# Designing a minibinder against K structural protein

The target is K structural protein, possibly one domain of it: MSTDISVRSSSYQVEDRSWLVGTHGTDVTPSVTLDISKFTQNTHYPNGFIKSGTALGKVTATGLFGPYDNAASDGRETCVGLLFSSVRAIDTSTGSALTKVGGARFIHGAVNTANLPATVDANGKADLPLIVWL

The starting design is a 69-residue minibinder: SSSSERLRRIEEYLREMADRRNIEYLEDYLRFLEEVYRNKADSDDDDDDTYRRLRYVIEQIRKYLDRLR

Folding the sequences together gives this model.
Amino acid sequence: MSTDISVRSSSYQVEDRSWLVGTHGTDVTPSVTLDISKFTQNTHYPNGFIKSGTALGKVTATGLFGPYDNAASDGRETCVGLLFSSVRAIDTSTGSALTKVGGARFIHGAVNTANLPATVDANGKADLPLIVWL
Amino acid sequence: SSSSERLRRIEEYLREMADRRNIEYLEDYLRFLEEVYRNKADSDDDDDDTYRRLRYVIEQIRKYLDRLR
């Protein structure tokens, strides 16, 4: 039970990486700093976590990452990766949103599009040419 | 986005994912993509865009690897 307890204490959630096909792209996942203020709780972290597979865009002015949004004009209109591992966006002691959270972005490999947490449009897929969208 | 911008982005990503010692990694990735391509070709549900994108990526990786030799 100690192993199970350890996983539960660090696992705020069960990681759902069913969107990932194979292991390619899992060894080279560039670091990101997420700007949580760019995410919307009801859309992106309704249960307190931003799911792996969430498409990311880089805010040009700050270098921080938010959700990919093809309609944005702050740099997030270009998809620059998928969030590799889910991240907590809520401070559990206060219930308030965090401000900046570290993560990693998936930039090449194969994905099962049906298992992504949100649909990536054609422009987003074209922005990640080394990802195979199955 | 234009075809030339897409090609430039591919080359940028290939550089980012591989340092000069990761040619073997790219070769392994190419083998993986070729396997995915074969499996997709056997599927009854051919998505023409997905199949075409996969072929294009395979071609770009092959060209990139050829330039490193």

All structures and binding outcomes here are computed predictions, not laboratory measurements.

1. The binder changes are I to A at position 10, Y to N at 13 and Y to H at 29, and the predicted verdict is detrimental. They shrink two side chains in helix 1 and one in helix 2. Neither the start nor this variant has a reliable placement on the target, so contacts cannot explain the result. The start remains the working design.

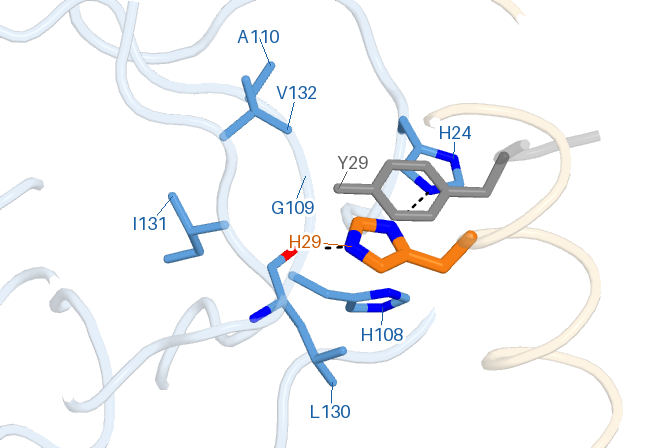
Y to H at binder position 29 near target H24, H108 and L130, with the old side chain gray, the new one orange and target residues blue. The close-ups each come from a single predicted structure, whose polar contacts are dashed; some don't hold up in repeat predictions, and the text doesn't count them.

2. With R to L at position 9 and Y to N at 13, predicted affinity roughly matches that of the working design. Helix 1 loses a positive charge and an aromatic ring, and the binder's placement stays uncertain. Neither change is kept.

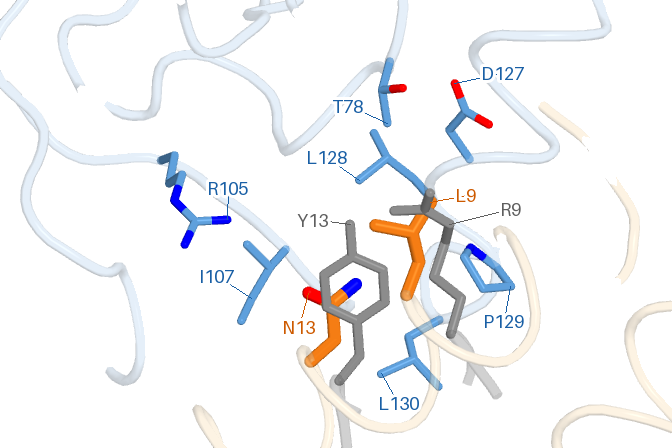
R to L at position 9 and Y to N at 13, near target I107, D127 and L130.

3. Given Y to K at position 25 and I to E at 61, the binder's hold is expected to loosen. Both put charges in place of largely nonpolar side chains, in helices 2 and 3 respectively. That might disturb the helical bundle, but there is no dependable interface to interpret. The start stays in place.

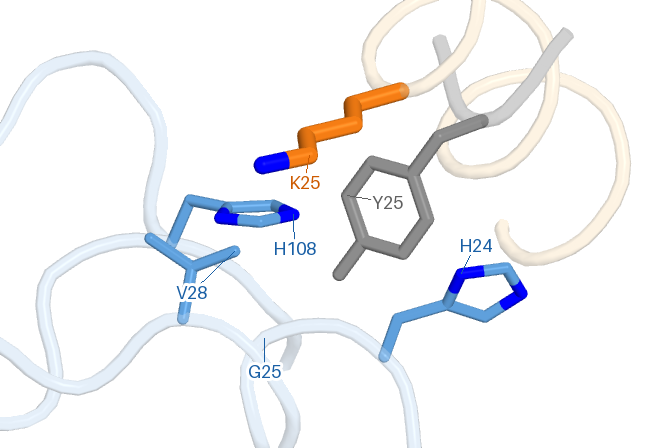
Y to K at position 25, near target G25, V28 and H108.

4. Our model estimates that Y to N at position 13 with R to M at 20 greatly boosts binding. The binder now takes a definite position: in helix 1, N13 rests against target L130, and M20 lies across target V28, T29 and P30. Flexible, uncharged methionine plausibly suits this mostly nonpolar patch better than arginine. N13 brings no gain in its earlier combinations, which points toward M20, although neither change is tested alone. This becomes the working design.

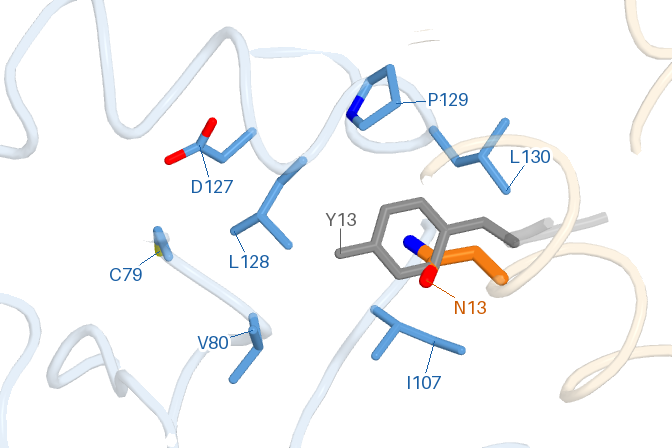
Y to N at position 13, near target I107, P129 and L130.

5. For N to I at position 13 with Y to N at 29, the computed verdict is strongly detrimental. Binder Y29 fits against target H24, H108 and G109 and hydrogen-bonds to the backbone of target G109 and L130. Asparagine may be too short to do the same, while isoleucine alters the side chain facing target L130. The variant has no clear placement and is dropped.

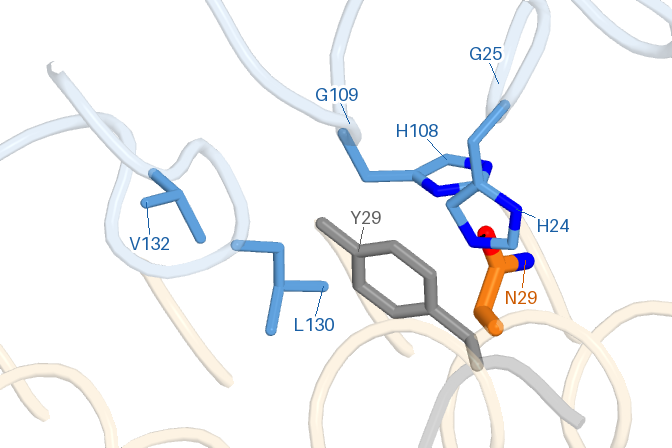
Y to N at position 29, near target H108, G109 and L130.

6. With Y to H at position 29, T to R at 50 and Y to F at 64, predicted affinity falls far below that of the working design. Binder T50 and Y64, in helix 3, make no lasting target contact, so only Y29 has interface bonds to lose. The other two changes could still act through the fold, so histidine cannot take the blame alone. The placement becomes uncertain, and nothing is kept.

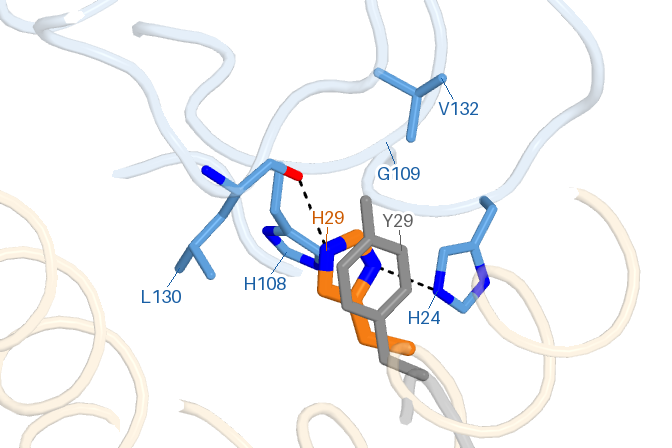
Y to H at position 29, near target H24, G109 and L130.

7. Provided Y to R at position 25 and L to R at 33 are present, the binder's hold is expected to loosen sharply. Binder Y25 lies against target V28 and H108 and hydrogen-bonds to target H108 and the G25 backbone, while binder L33 just grazes target V132. Two arginines in helix 2 probably fit poorly against these valines. No reliable complex emerges, and the working design stands.

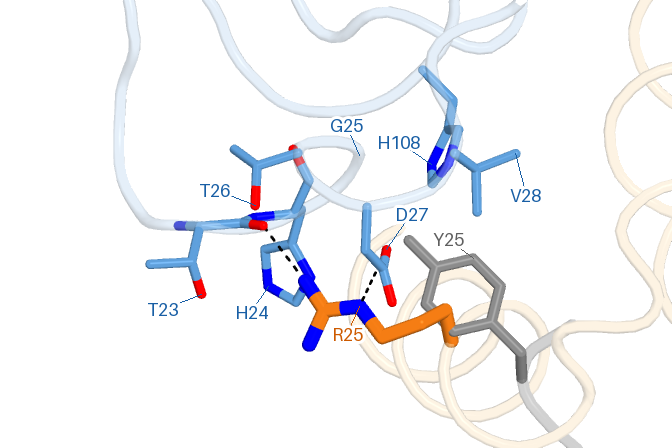
Y to R at position 25, near target G25, V28 and H108.

8. Our model estimates that M to E at position 17 with R to F at 21 greatly diminishes binding. Beforehand, both helix 1 residues touch target V28, with M17 also meeting target H108 and R21 forming a salt bridge to target D27. The binder now shifts, putting its E17 against target P30 and I107 and its F21 against target I107, H108 and L130. Binder D28 and R53 gain hydrogen bonds to target H24 and the K125 backbone respectively, while binder N13 leaves target L130. The new contacts apparently cannot replace the old, and the variant is dropped.

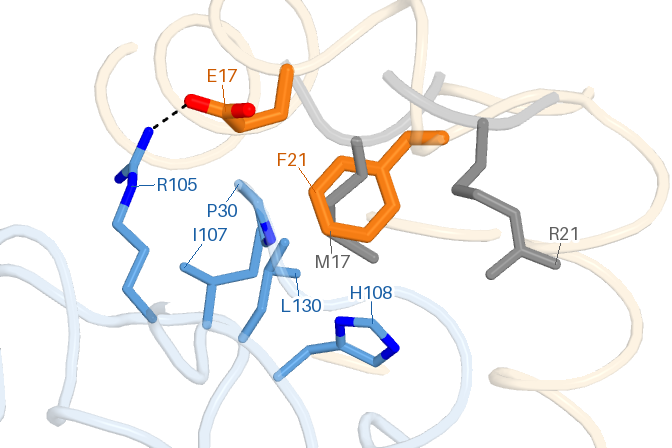
M to E at position 17 and R to F at 21, near target P30, I107 and H108, with the old binder laid onto the new pose.

9. For M to E at position 20, R to G at 21 and Y to E at 25, the predicted verdict is severely detrimental. All three original side chains touch target V28. Their replacement removes nonpolar surface and the salt bridge to target D27, and adds acids that may repel that aspartate. The variant finds no settled position and is set aside.

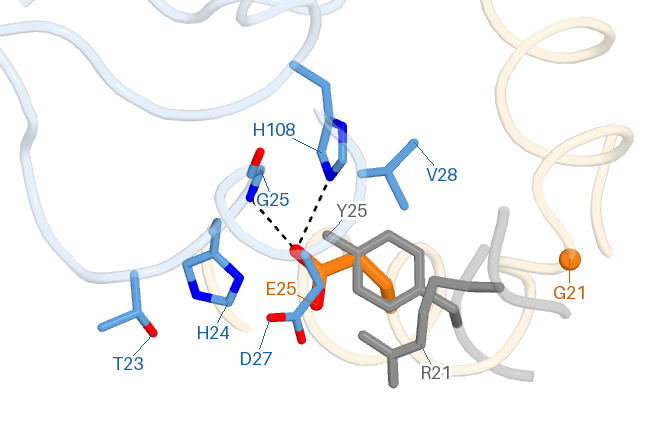
R to G at position 21 and Y to E at 25, near target D27, V28 and H108.

10. With N to D at position 13 and Y to E at 25, modelled affinity drops far below that of the working design. Negative charges replace neutral side chains that lie against target L130 and V28 respectively. Shielding a charge from water is costly, which may explain why the binder loses its defined placement. Neither change is kept.

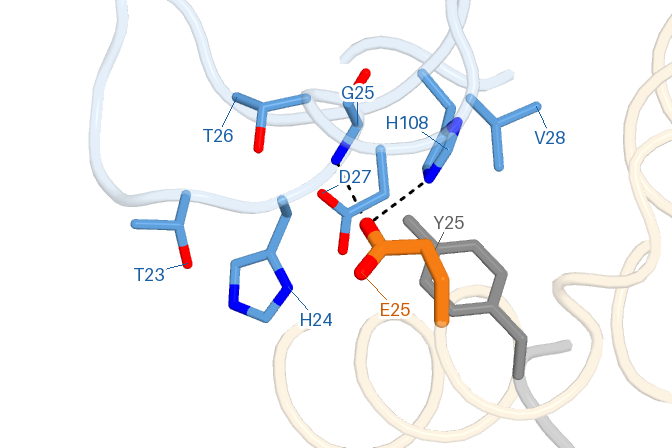
Y to E at position 25, near target G25, D27 and H108.

11. Given I to A at position 10 and Y to S at 25, the binder's hold is predicted to weaken greatly. Alanine offers less surface than binder I10 does to target P129. Serine keeps a hydroxyl but probably cannot carry it as far as target G25 and H108 without tyrosine's ring. The placement is unresolved, and the working design stays.

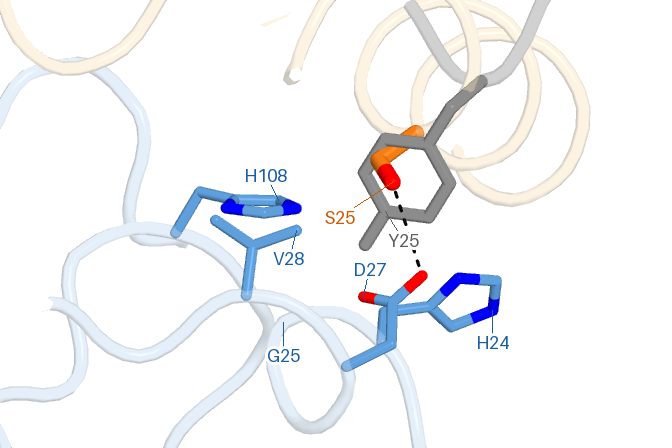
Y to S at position 25, near target G25, V28 and H108.

12. Our model estimates that E to A at position 16 with Y to Q at 29 sharply reduces binding. Binder E16, in helix 1, touches target I107 and forms a salt bridge with target R105 that alanine cannot make. Glutamine can hydrogen-bond but has no ring to lay against target H108. Either loss could matter, and the variant, lacking a trustworthy placement, is dropped.

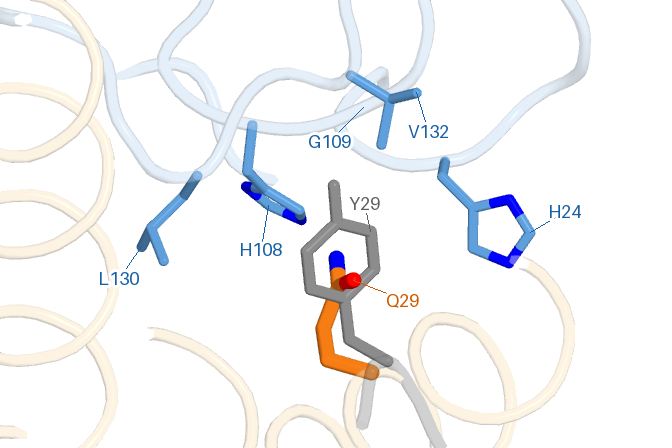
Y to Q at position 29, near target H108, G109 and L130, with the variant laid onto the earlier design's pose.

13. For L to M at position 14 with F to L at 32, the computed verdict is strongly detrimental. Binder L14, in helix 1, meets target L130, and binder F32, in helix 2, meets target H24. Both replacements are hydrophobic, yet the binder no longer docks reliably, suggesting that shape matters at one or both sites. Neither is kept.

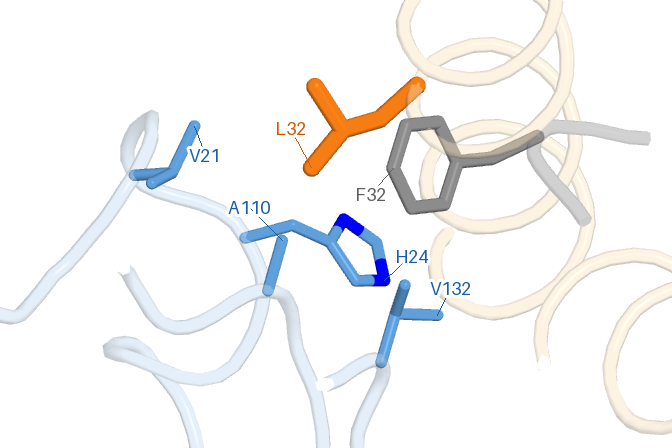
F to L at position 32, near target H24, A110 and V132.

14. With N to D at position 13 and R to L at 21, predicted affinity is far lower than in the working design. Aspartate brings a charge to the position facing target L130. Leucine might still reach target V28, but cannot replace arginine's salt bridge to target D27. The complex becomes ill-defined, and the working design is unchanged.

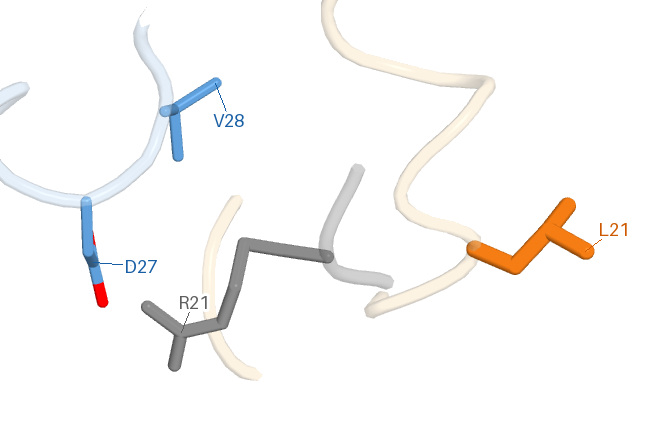
R to L at position 21, near target D27 and V28, with the variant laid onto the earlier design's pose.

15. Provided R to L at position 9, R to G at 21 and Y to E at 25 are present, the binder's hold is expected to loosen. Binder position 9 still touches target D127 but loses its salt bridge, gaining contact with target P129. Binder G21 only brushes target V28 and cannot pair with target D27. Binder E25 keeps the hydrogen bonds to target G25 and H108, but gives up the ring's packing and sits near the like charge of target D27. The loss is milder than in variant 9, perhaps because binder M20 survives or L9 helps. The variant is not kept.

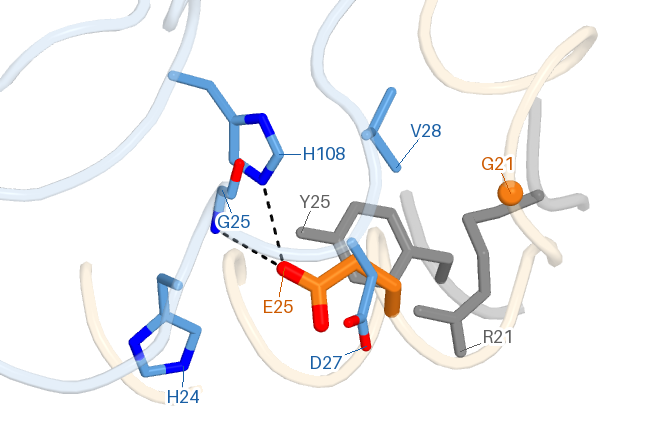
R to G at position 21 and Y to E at 25, near target G25, D27 and H108.

16. Our model estimates that E to D at position 16, F to R at 32 and V to I at 57 together greatly diminish binding. The shorter acid may fall short of target R105, arginine replaces the ring against target H24, and isoleucine adds bulk where helix 3 meets target P129. With no dependable placement, these possibilities cannot be separated. The working design stands.

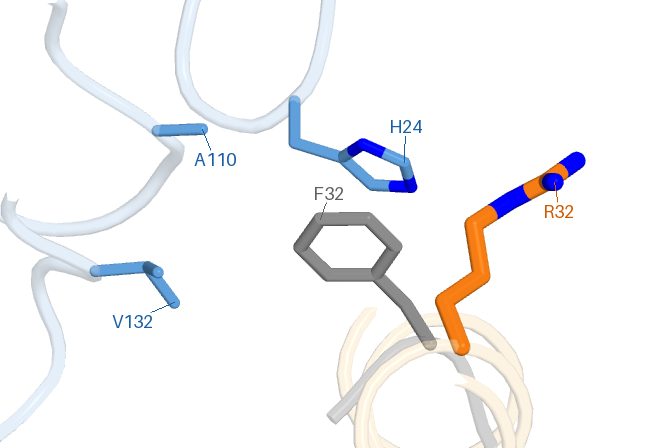
F to R at position 32, near target H24, A110 and V132, with the variant laid onto the earlier design's pose.

17. For Y to H at position 29, Y to F at 56 and V to G at 57, the predicted verdict is strongly beneficial. Binder H29 keeps a ring against target H108 and the hydrogen bond to the target L130 backbone, but leaves target H24 and G109. In helix 3, F56 rests on target P129, whereas Y56 has no stable contact, and G57 only skims target P129 and L130. Elsewhere, binder S1 and E5 reach target T78, and binder R6 reaches target D127. Binder N13 leaves target L130, binder E16 loses its salt bridge to target R105, and binder Y25 loses its bond to target G25. Smaller side chains at 29 and 57 may let the helices settle differently. Since H29 also appears in weaker variants, credit belongs to the combination, which becomes the working design.

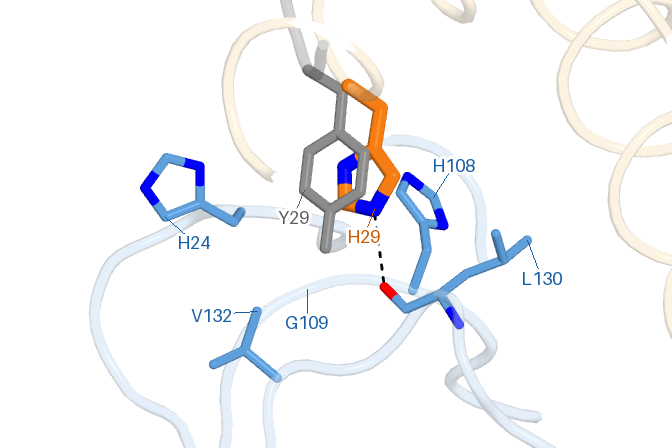
Y to H at position 29, near target H24, H108 and L130.

The best design overall is variant 17, which also carries both changes from variant 4 and is predicted to bind far better than the start, with a confidently modelled interface: SSSSERLRRIEENLREMADMRNIEYLEDHLRFLEEVYRNKADSDDDDDDTYRRLRFGIEQIRKYLDRLR

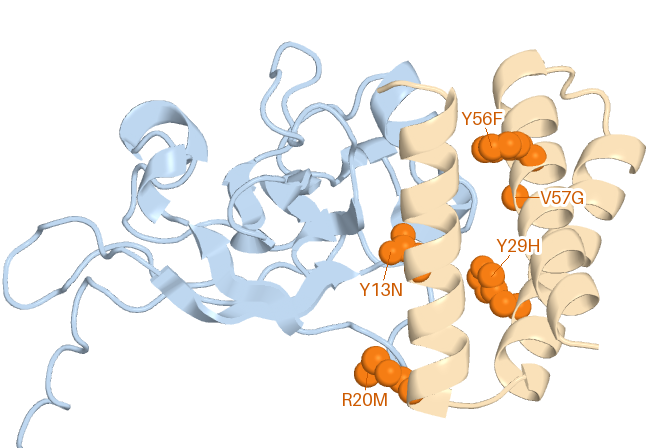
The final complex, with the target pale blue, the binder pale orange and side chains that differ from the start as orange spheres.

The predictions favor a binder that covers the target's nonpolar loop residues. Methionine at binder position 20 lies over target V28 and P30. Binder I10 and F56 cover target P129, while binder L14, L33 and I61 gather around target L130. Target H108 is met by binder M17 and by rings that can hydrogen-bond, Y25 and H29. Binder F32 supplies another ring against target H24, A110 and V132. Histidine at 29 is favored only in the company of F56 and G57.

Around this core, the predictions favor complementary polar groups: binder R21 pairs with target D27, binder R6 pairs with target D127, and neutral binder N13 hydrogen-bonds to target R105. Not every salt bridge appears essential, since the best design does without the one from binder E16.

The predictions disfavor variants that place acids at binder positions 13, 17, 20 or 25, remove the arginine at 21, or replace the rings at 25, 29 or 32 with nonaromatic side chains. Every variant combines several changes, so these preferences are inferences from patterns and modelled contacts.